Designing a nanobody against a Tenacibaculum NifU-like protein

The starting design is a 115-residue nanobody that sets its three binding loops, CDR1 to CDR3, against a mostly helical face of the NifU-like protein from Tenacibaculum. Every structure and outcome here is an in silico prediction, not a measurement.

Target: MSVETQSKVEKALEEIRPFLISDGGNIKLLSVENNIVKVQLEGACSGCSVNQMTLKNGVEATIKRHAPEIEEVINVA

Starting design: QVQLVESGGALVQPGGSLRLSCAASGFEDDIHIMRWYRQAPGKEREWVAGMLVVIGKTSYEDSVKGRFTISRDDARNTVYLQMNSLKPEDTAVYYCNVRDDEEYWGQGTQVTVSS

A model of the two together, with the target as the first chain:
Amino acid sequence: MSVETQSKVEKALEEIRPFLISDGGNIKLLSVENNIVKVQLEGACSGCSVNQMTLKNGVEATIKRHAPEIEEVINVA
Amino acid sequence: QVQLVESGGALVQPGGSLRLSCAASGFEDDIHIMRWYRQAPGKEREWVAGMLVVIGKTSYEDSVKGRFTISRDDARNTVYLQMNSLKPEDTAVYYCNVRDDEEYWGQGTQVTVSS
């Protein structure tokens, strides 16, 4: 996995953090391997009022815009 | 090709309301994140509000929470900023911003809140 891909994924996460922090949450990058990204939604977002699937879809869309090579984004509970 | 055009700025009294529009054109795909910024005289441009368009998630700077609301037209190419309970400190040029592969800014629209 390239350092460039991880850097793009990290930039994507910075782009979406304001939307998570406003709800009392955050997100942690766990891994970027084989074009698969694993993340963990933290705080209020891990069990929050926001639909986890909807939020994961927004995170995935953002990551794929920055790093189109990413095939899948997984939220690890 | 890609253009962002703000409108709706005006002079209003404290406590008044304004609705700003940001019309986007020339984008090939749906806009991903739309943001509003503002710049008061002699100050740096500051973030005001944003929308992650694909899921409709919004975020606001603390000083405008509860007073400002960002929304989107069903046509997906126009984003609004509804500003209620306006205060003199909201006086600024307001800009819309889109950042995808590249970053785009509109020309700005002046909002003045004064007696």
């Amino acid at each position: 996995m390239s350092v460039e891909t991880q850097s793009k994924v990290e930039k994507a996460l910075e782009e979406i953090r304001p939307f998570l922090i406003s709800d009392g949450g955050n997100i942690k990058l766990l891994s970027v391997e084989n074009n698969i990204v694993k993340v963990q939604l933290e705080g209020a977002c891990s069990g929050c009022s926001v639909n986890q699937m909807t939020l994961k879809n927004g995170v995935e869309a953002t990551i794929k815009r920055h790093a189109p090579e990413i095939e899948e984004v997984i939220n690890v509970a | 090709q890609v253009q962002l055009v703000e409108s709706g700025g005006a002079l209003v009294q404290p406590g008044g309301s304004l609705r700003l529009s940001c019309a986007a054109s020339g984008f090939e795909d749906d806009i991903h994140i739309m943001r509003w910024y503002r710049q008061a005289p002699g100050k740096e441009r500051e973030w005001v509000a944003g929308m992650l368009v694909v899921i409709g998630k919004t975020s606001y700077e603390d000083s405008v929470k509860g007073r400002f609301t960002i929304s989107r037209d069903d046509a997906r190419n126009t984003v609004y900023l509804q500003m209620n309970s306006l205060k003199p400190e909201d006086t600024a040029v307001y800009y819309c911003n889109v950042r995808d592969d590249e970053e785009y800014w509109g020309q700005g629209t002046q909002v003045t809140v004064s007696s």

Numbering runs sequentially along each chain, not by an antibody scheme. The binder's Ile33, Leu52, Lys57 and Ser59 surround the target's Phe19. Salt bridges join the binder's Arg35 and Arg99 to target Glu15, Lys57 to target Asp23, and Asp100 to target Arg65. Mutations always refer to the binder, and each mutant is made from, and compared with, the best design so far.

1. What happens with Gly50 to Met and Leu52 to Val in CDR2? Result: The mutant ranks far worse, with no reliable pose. Gly50 only grazes target Phe19, while Leu52 rests on Phe19 and Gly58. Methionine may crowd this spot, or valine may fall short.

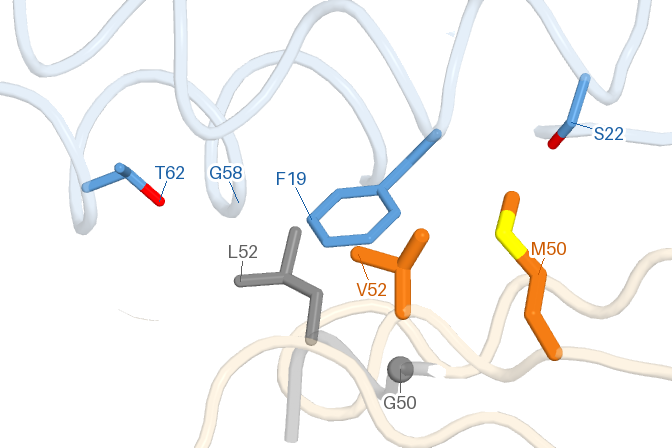
Gly50 to Met and Leu52 to Val by target Phe19 and Gly58, with old side chains gray, new ones orange and target residues blue. In every panel, a dashed line is a polar contact in that particular model; the description keeps to bonds found in a majority of the models.

2. How does Ile33 to Leu fare in CDR1? Result: Predicted binding is about the same, and Ile33 stays. Both isomers lie against target Glu15 and Phe19, so branching seems to matter little, although contacts shift elsewhere.

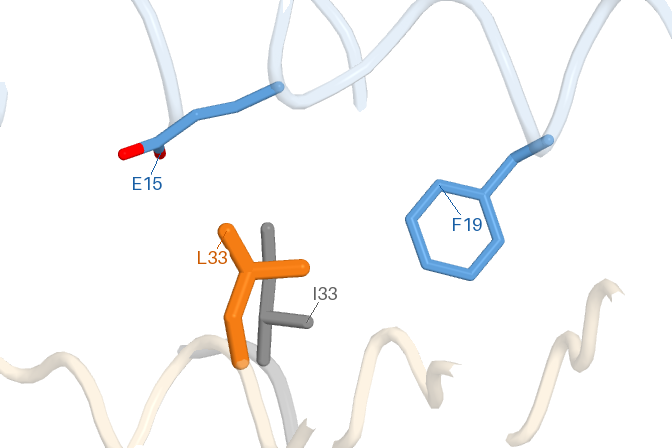
Ile33 to Leu, with target Glu15 and Phe19.

3. What about Val54 to His with Lys57 to Phe in CDR2? Result: The mutant is predicted to bind far worse. Val54 is peripheral, but Lys57 both touches target Phe19 and pairs with Asp23. Phenylalanine cannot form that salt bridge, a plausible cost, though no dependable pose emerges to check.

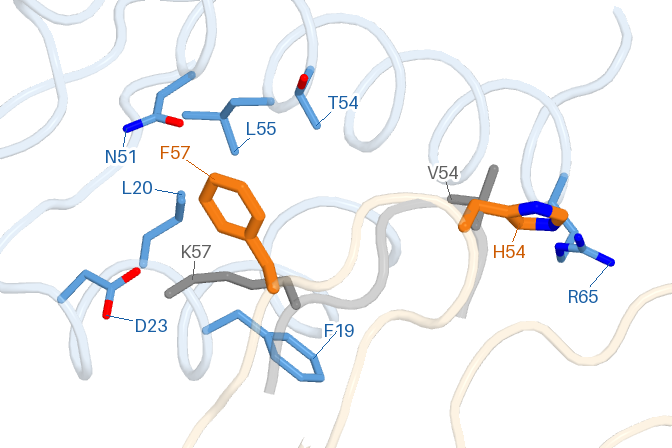
Val54 to His and Lys57 to Phe, with target Phe19, Asp23 and Thr54.

4. Suppose we make Ile55 to Pro in CDR2 and Asp100 to Pro in CDR3? Result: The modelled interaction gets much weaker, and placement becomes uncertain. Ile55 covers target Thr54 and Gly58, and Asp100 pairs with Arg65. The prolines remove that charge and may also distort the loops.

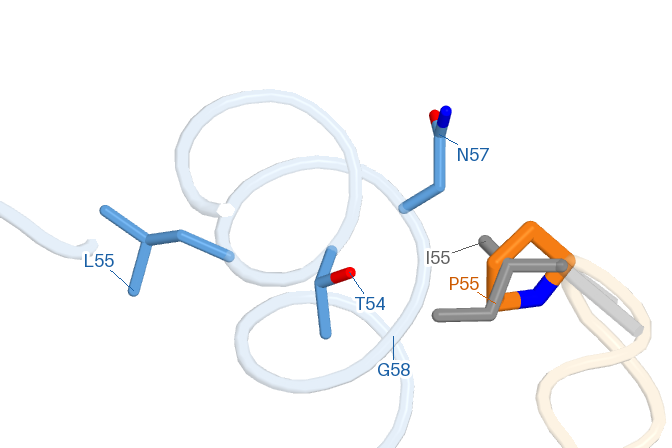
Ile55 to Pro, with target Thr54 and Gly58.

5. What follows from Leu52 to Trp and Ser59 to Asn in CDR2? Result: The mutant is predicted to bind more tightly and becomes the best design so far. Trp52 keeps leucine's contacts with target Phe19 and Gly58 and also reaches Ile16 and Val59. Asn59 stays against Phe19 but lacks serine's hydrogen bond to the target's Pro18 backbone. The broad indole ring probably fills a hydrophobic patch, though neither mutation is tested alone.

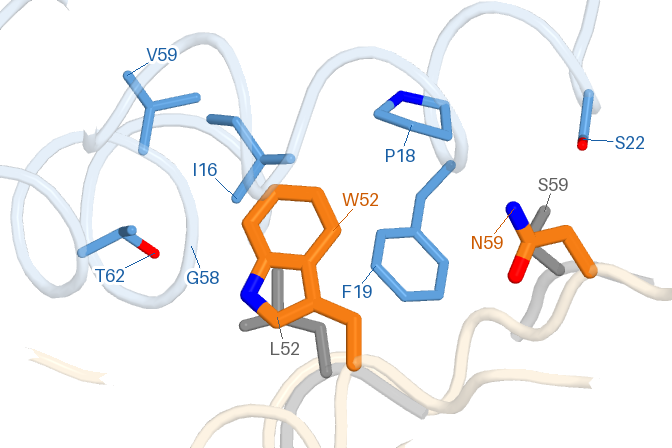
Leu52 to Trp and Ser59 to Asn, with target Ile16, Pro18, Phe19, Gly58 and Val59.

6. How about Arg35 to Tyr in CDR1 with Ile55 to Leu in CDR2? Result: The ranking hardly moves, and neither is kept. Tyr35 hydrogen-bonds to target Glu15 and touches Phe19, perhaps offsetting the salt bridges that Glu15 loses with binder positions 35 and 99. Leu55 stays against target Gly58, exchanging Met53 and Asn57 for Thr54 and Leu55 of the target.

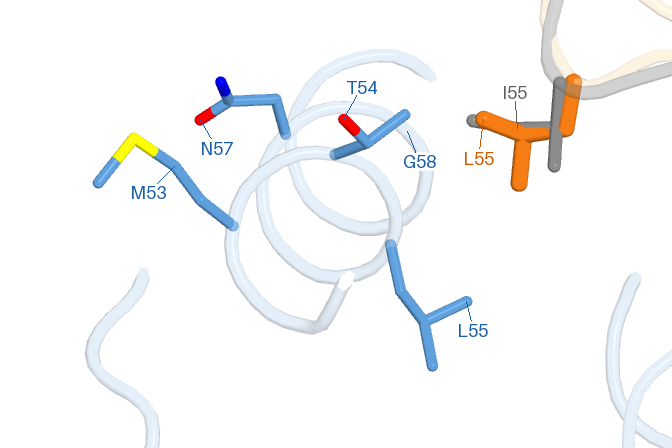
Ile55 to Leu, with target Met53, Thr54, Leu55, Asn57 and Gly58.

7. What do Thr58 to Glu, Asn59 to Val and Asp100 to Thr do across CDR2 and CDR3? Result: They are predicted to impair binding. Position 58 remains marginal, and Val59 adds contact with target Pro18. Thr100 still touches target Arg65 but loses the salt bridge, and the binder's Arg99 nears target Lys11. Poorer charge matching may outweigh the added packing.

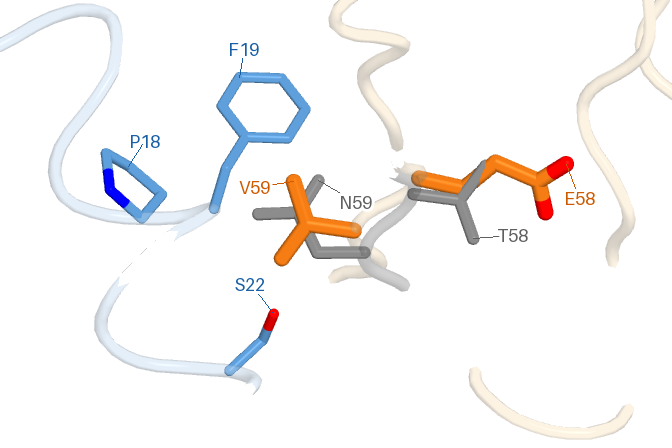
Thr58 to Glu and Asn59 to Val, with target Pro18, Phe19 and Ser22.

8. Where do Trp52 to Tyr and Ile55 to Lys take us in CDR2? Result: The mutant ranks far worse and cannot be placed with confidence. Tyrosine may cover less of the target's Ile16 and Val59 patch, while lysine brings charge to an uncharged contact around Gly58.

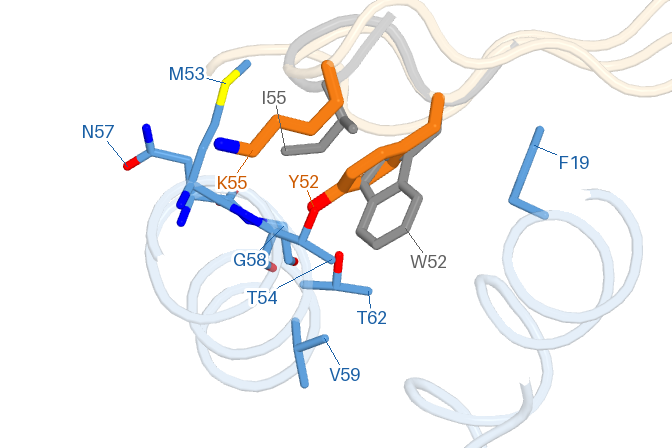
Trp52 to Tyr and Ile55 to Lys, laid onto the earlier design's pose, with target Phe19, Gly58 and Val59.

9. And if CDR2 takes Met51 to Tyr, Trp52 to Leu and Thr58 to Tyr? Result: Predicted binding is much weaker, with no trustworthy pose. Leucine gives up tryptophan's reach, but the starting design docks with it. The tyrosines, replacing residues that only brush target Phe19, may therefore disturb the loop.

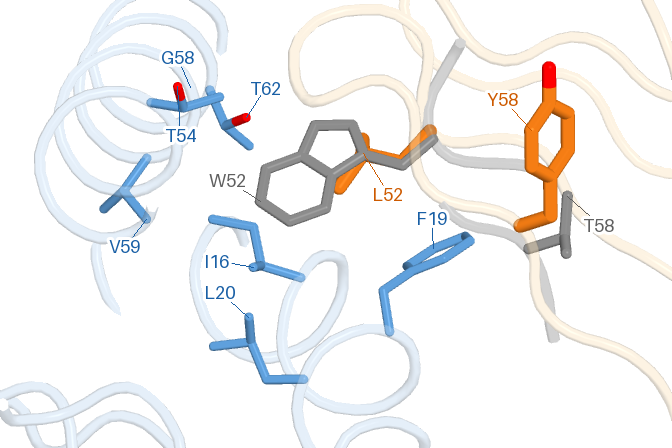
Trp52 to Leu and Thr58 to Tyr, with target Ile16, Phe19 and Val59.

10. What comes of Trp52 to Thr with Ile55 to Phe in CDR2? Result: The pair is predicted to impair binding severely, and no clear pose forms. Threonine is probably too small to span target Ile16, Phe19 and Val59, and phenylalanine may fit poorly beside Gly58.

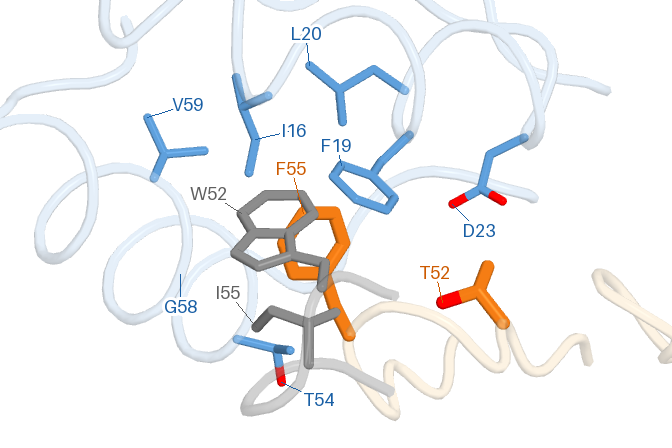
Trp52 to Thr and Ile55 to Phe, with target Ile16, Phe19, Gly58 and Val59.

11. What does His32 to Leu do in CDR1? Result: The modelled interaction gets stronger, and Leu32 is carried forward. Like histidine, leucine lies against target Ala61, Thr62 and Arg65, but without the hydrogen bond to Thr62. The binder's Asp29 and Asp100 also gain packing against Arg65. Nonpolar fit appears to matter more here than that bond.

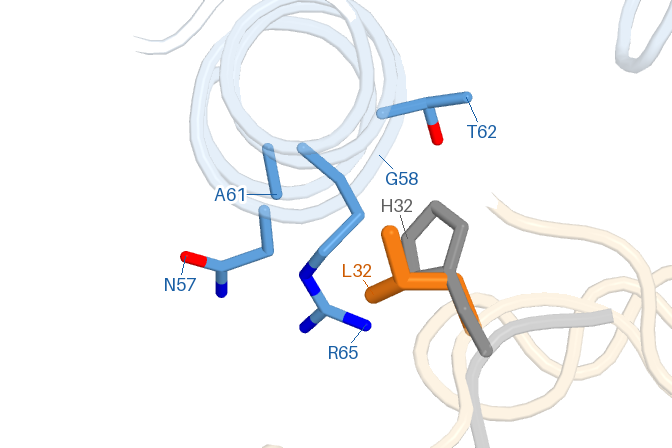
His32 to Leu, with target Ala61, Thr62 and Arg65.

12. What if we combine Ile33 to Phe, Gly56 to Asp and Arg99 to Glu, one per loop? Result: The mutant ranks better, and all three stay. Phe33 keeps target Glu15 and Phe19 and adds Ile16 and Thr62, while position 56 still makes no lasting contact. Glu99 hydrogen-bonds to target His66 but sits near the like-charged Glu15, which loses its salt bridges to binder positions 35 and 99. The wider packing and new hydrogen bond may outweigh those costs.

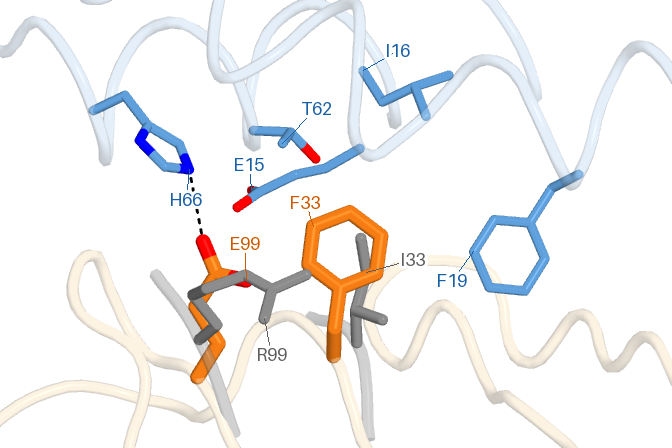
Ile33 to Phe and Arg99 to Glu, with target Glu15, Ile16, Phe19, Thr62 and His66.

13. How do Asn59 to Ala in CDR2 and Asp100 to Glu in CDR3 compare? Result: The mutant is predicted to bind better and is now the best design so far. Position 59 still touches target Phe19, and position 100 only skims Arg65 before and after. The gains lie elsewhere: the binder's Arg35 regains target Glu15, Asp101 pairs with Arg65, and framework Trp47 meets Pro18. A smaller residue at 59 may let the surfaces settle together.

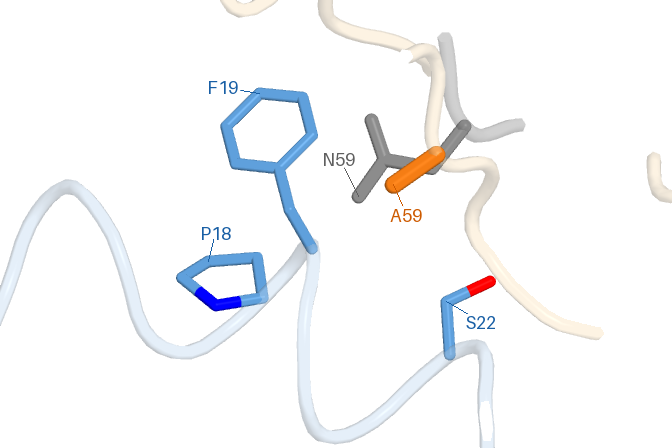
Asn59 to Ala, with target Pro18, Phe19 and Ser22.

14. What about Ala59 to Tyr in CDR2, with Glu100 to Phe and Asp101 to Thr in CDR3? Result: The mutant is predicted to bind much more weakly. Tyr59 adds contact with target Pro18, and position 100 stays marginal. Thr101 cannot keep the salt bridge to target Arg65, and losing two acids near that arginine probably hurts.

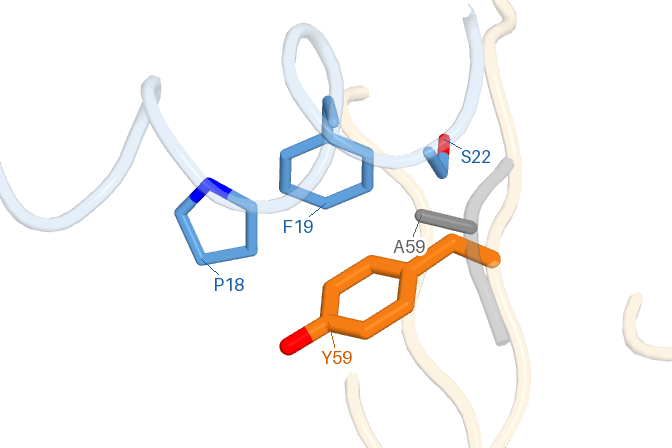
Ala59 to Tyr, with target Pro18, Phe19 and Ser22.

15. Suppose CDR2 takes Val54 to Ser and Lys57 to Ser? Result: The mutant ranks far worse. Position 54 remains peripheral. Ser57 hydrogen-bonds to the target's Phe19 backbone but loses lysine's links to Asp23 and Ser49. The pose shifts, and CDR1 gives up contacts with target Arg65. Lys57 looks like an anchor, although both of its replacements come with a change at 54.

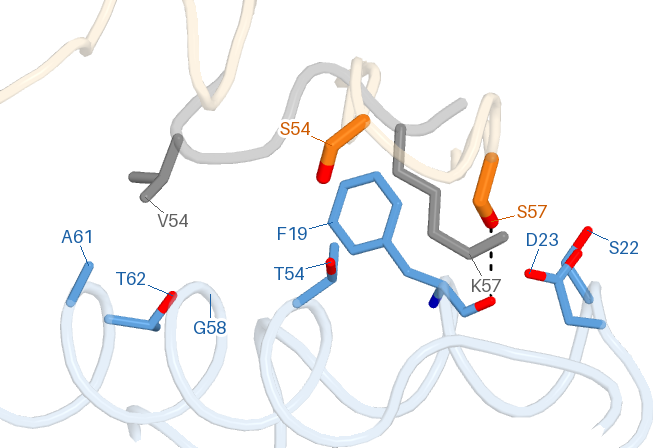
Val54 to Ser and Lys57 to Ser, with target Phe19, Asp23 and Thr54.

16. What is the effect of Val54 to Ile in CDR2 and Glu102 to Asp in CDR3? Result: Predicted binding is essentially unchanged, and neither is retained. Ile54 rests on target Ala61, which valine only grazes, apparently to little benefit. Neither acid at 102 holds a contact.

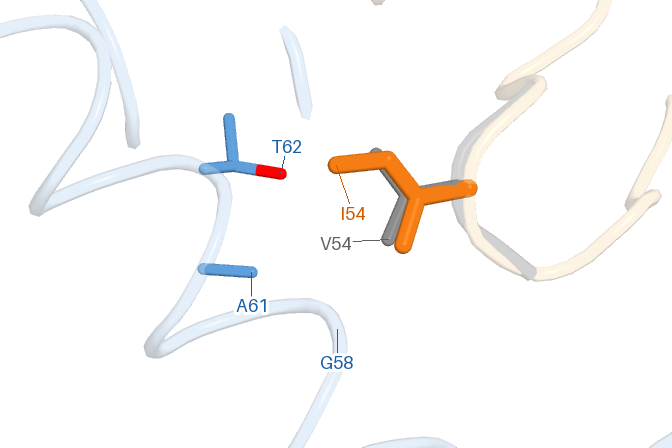
Val54 to Ile, with target Gly58, Ala61 and Thr62.

17. How do Leu32 to Arg in CDR1 and Asp101 to Asn in CDR3 fare? Result: The modelled interaction gets far weaker. Arg32 loses leucine's contact with target Thr62 and puts positive charge beside Arg65, while Asn101 drops the salt bridge to that arginine. The binder's Glu99 switches from target His66 to Arg65, which seemingly does not compensate.

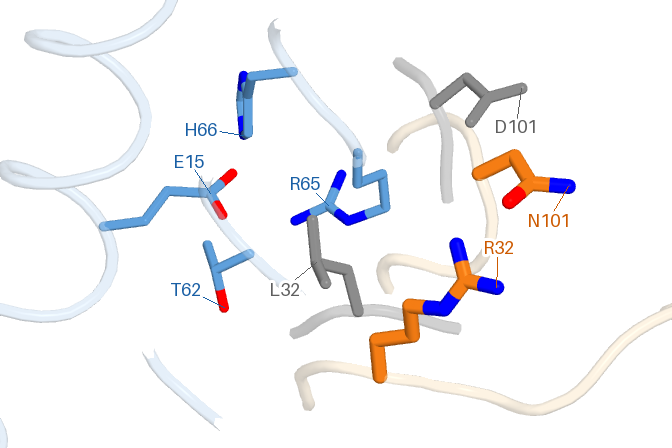
Leu32 to Arg and Asp101 to Asn, with target Thr62, Arg65 and His66.

18. What happens with Glu99 to His in CDR3? Result: The mutant is predicted to bind far worse. His99 replaces the like-charge approach to target Glu15 with a hydrogen bond, but loses the bond to His66. The contacts do not readily explain so large a drop, though the His66 bond or negative charge on CDR3 may matter.

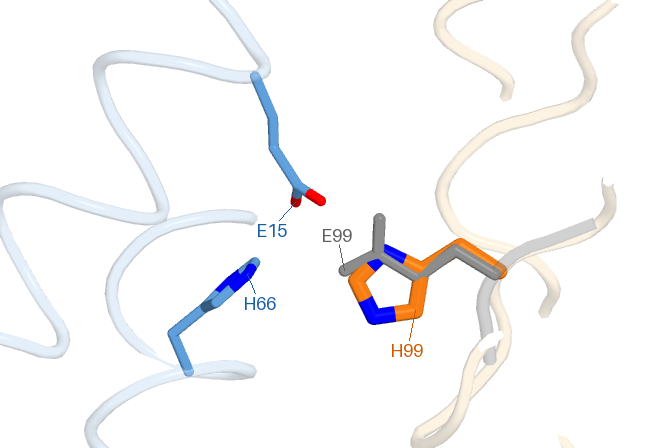
Glu99 to His, with target Glu15 and His66.

The best design overall is mutant 13, which ranks far better than the start and has a confidently predicted interface. It carries Leu32, Phe33, Trp52, Asp56, Ala59, Glu99 and Glu100.

Final design: QVQLVESGGALVQPGGSLRLSCAASGFEDDILFMRWYRQAPGKEREWVAGMWVVIDKTAYEDSVKGRFTISRDDARNTVYLQMNSLKPEDTAVYYCNVEEDEEYWGQGTQVTVSS

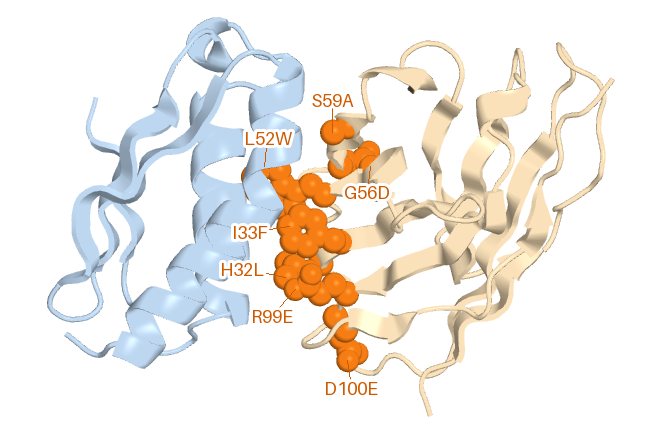
The final complex, with the target pale blue, the binder pale orange and side chains that differ from the start as orange spheres.

What does this target want from a binder? The predictions favor a hydrophobic center around its Phe19: large aromatics at binder positions 33 and 52, a small residue at 59, and aliphatic side chains at 32 and 55. Around that center they favor Lys57 for target Asp23, a hydrogen-bond donor such as Arg35 for Glu15, and an acidic CDR3, with Glu99 reaching His66, Asp101 pairing with Arg65 and Glu103 with Lys11. They disfavor shrinking Trp52, replacing Lys57 or Glu99, putting proline in the loops, and adding positive charge or removing acids near target Arg65. Only Leu32 and Glu99 are backed by single mutations that change the outcome, so the other preferences are less certain.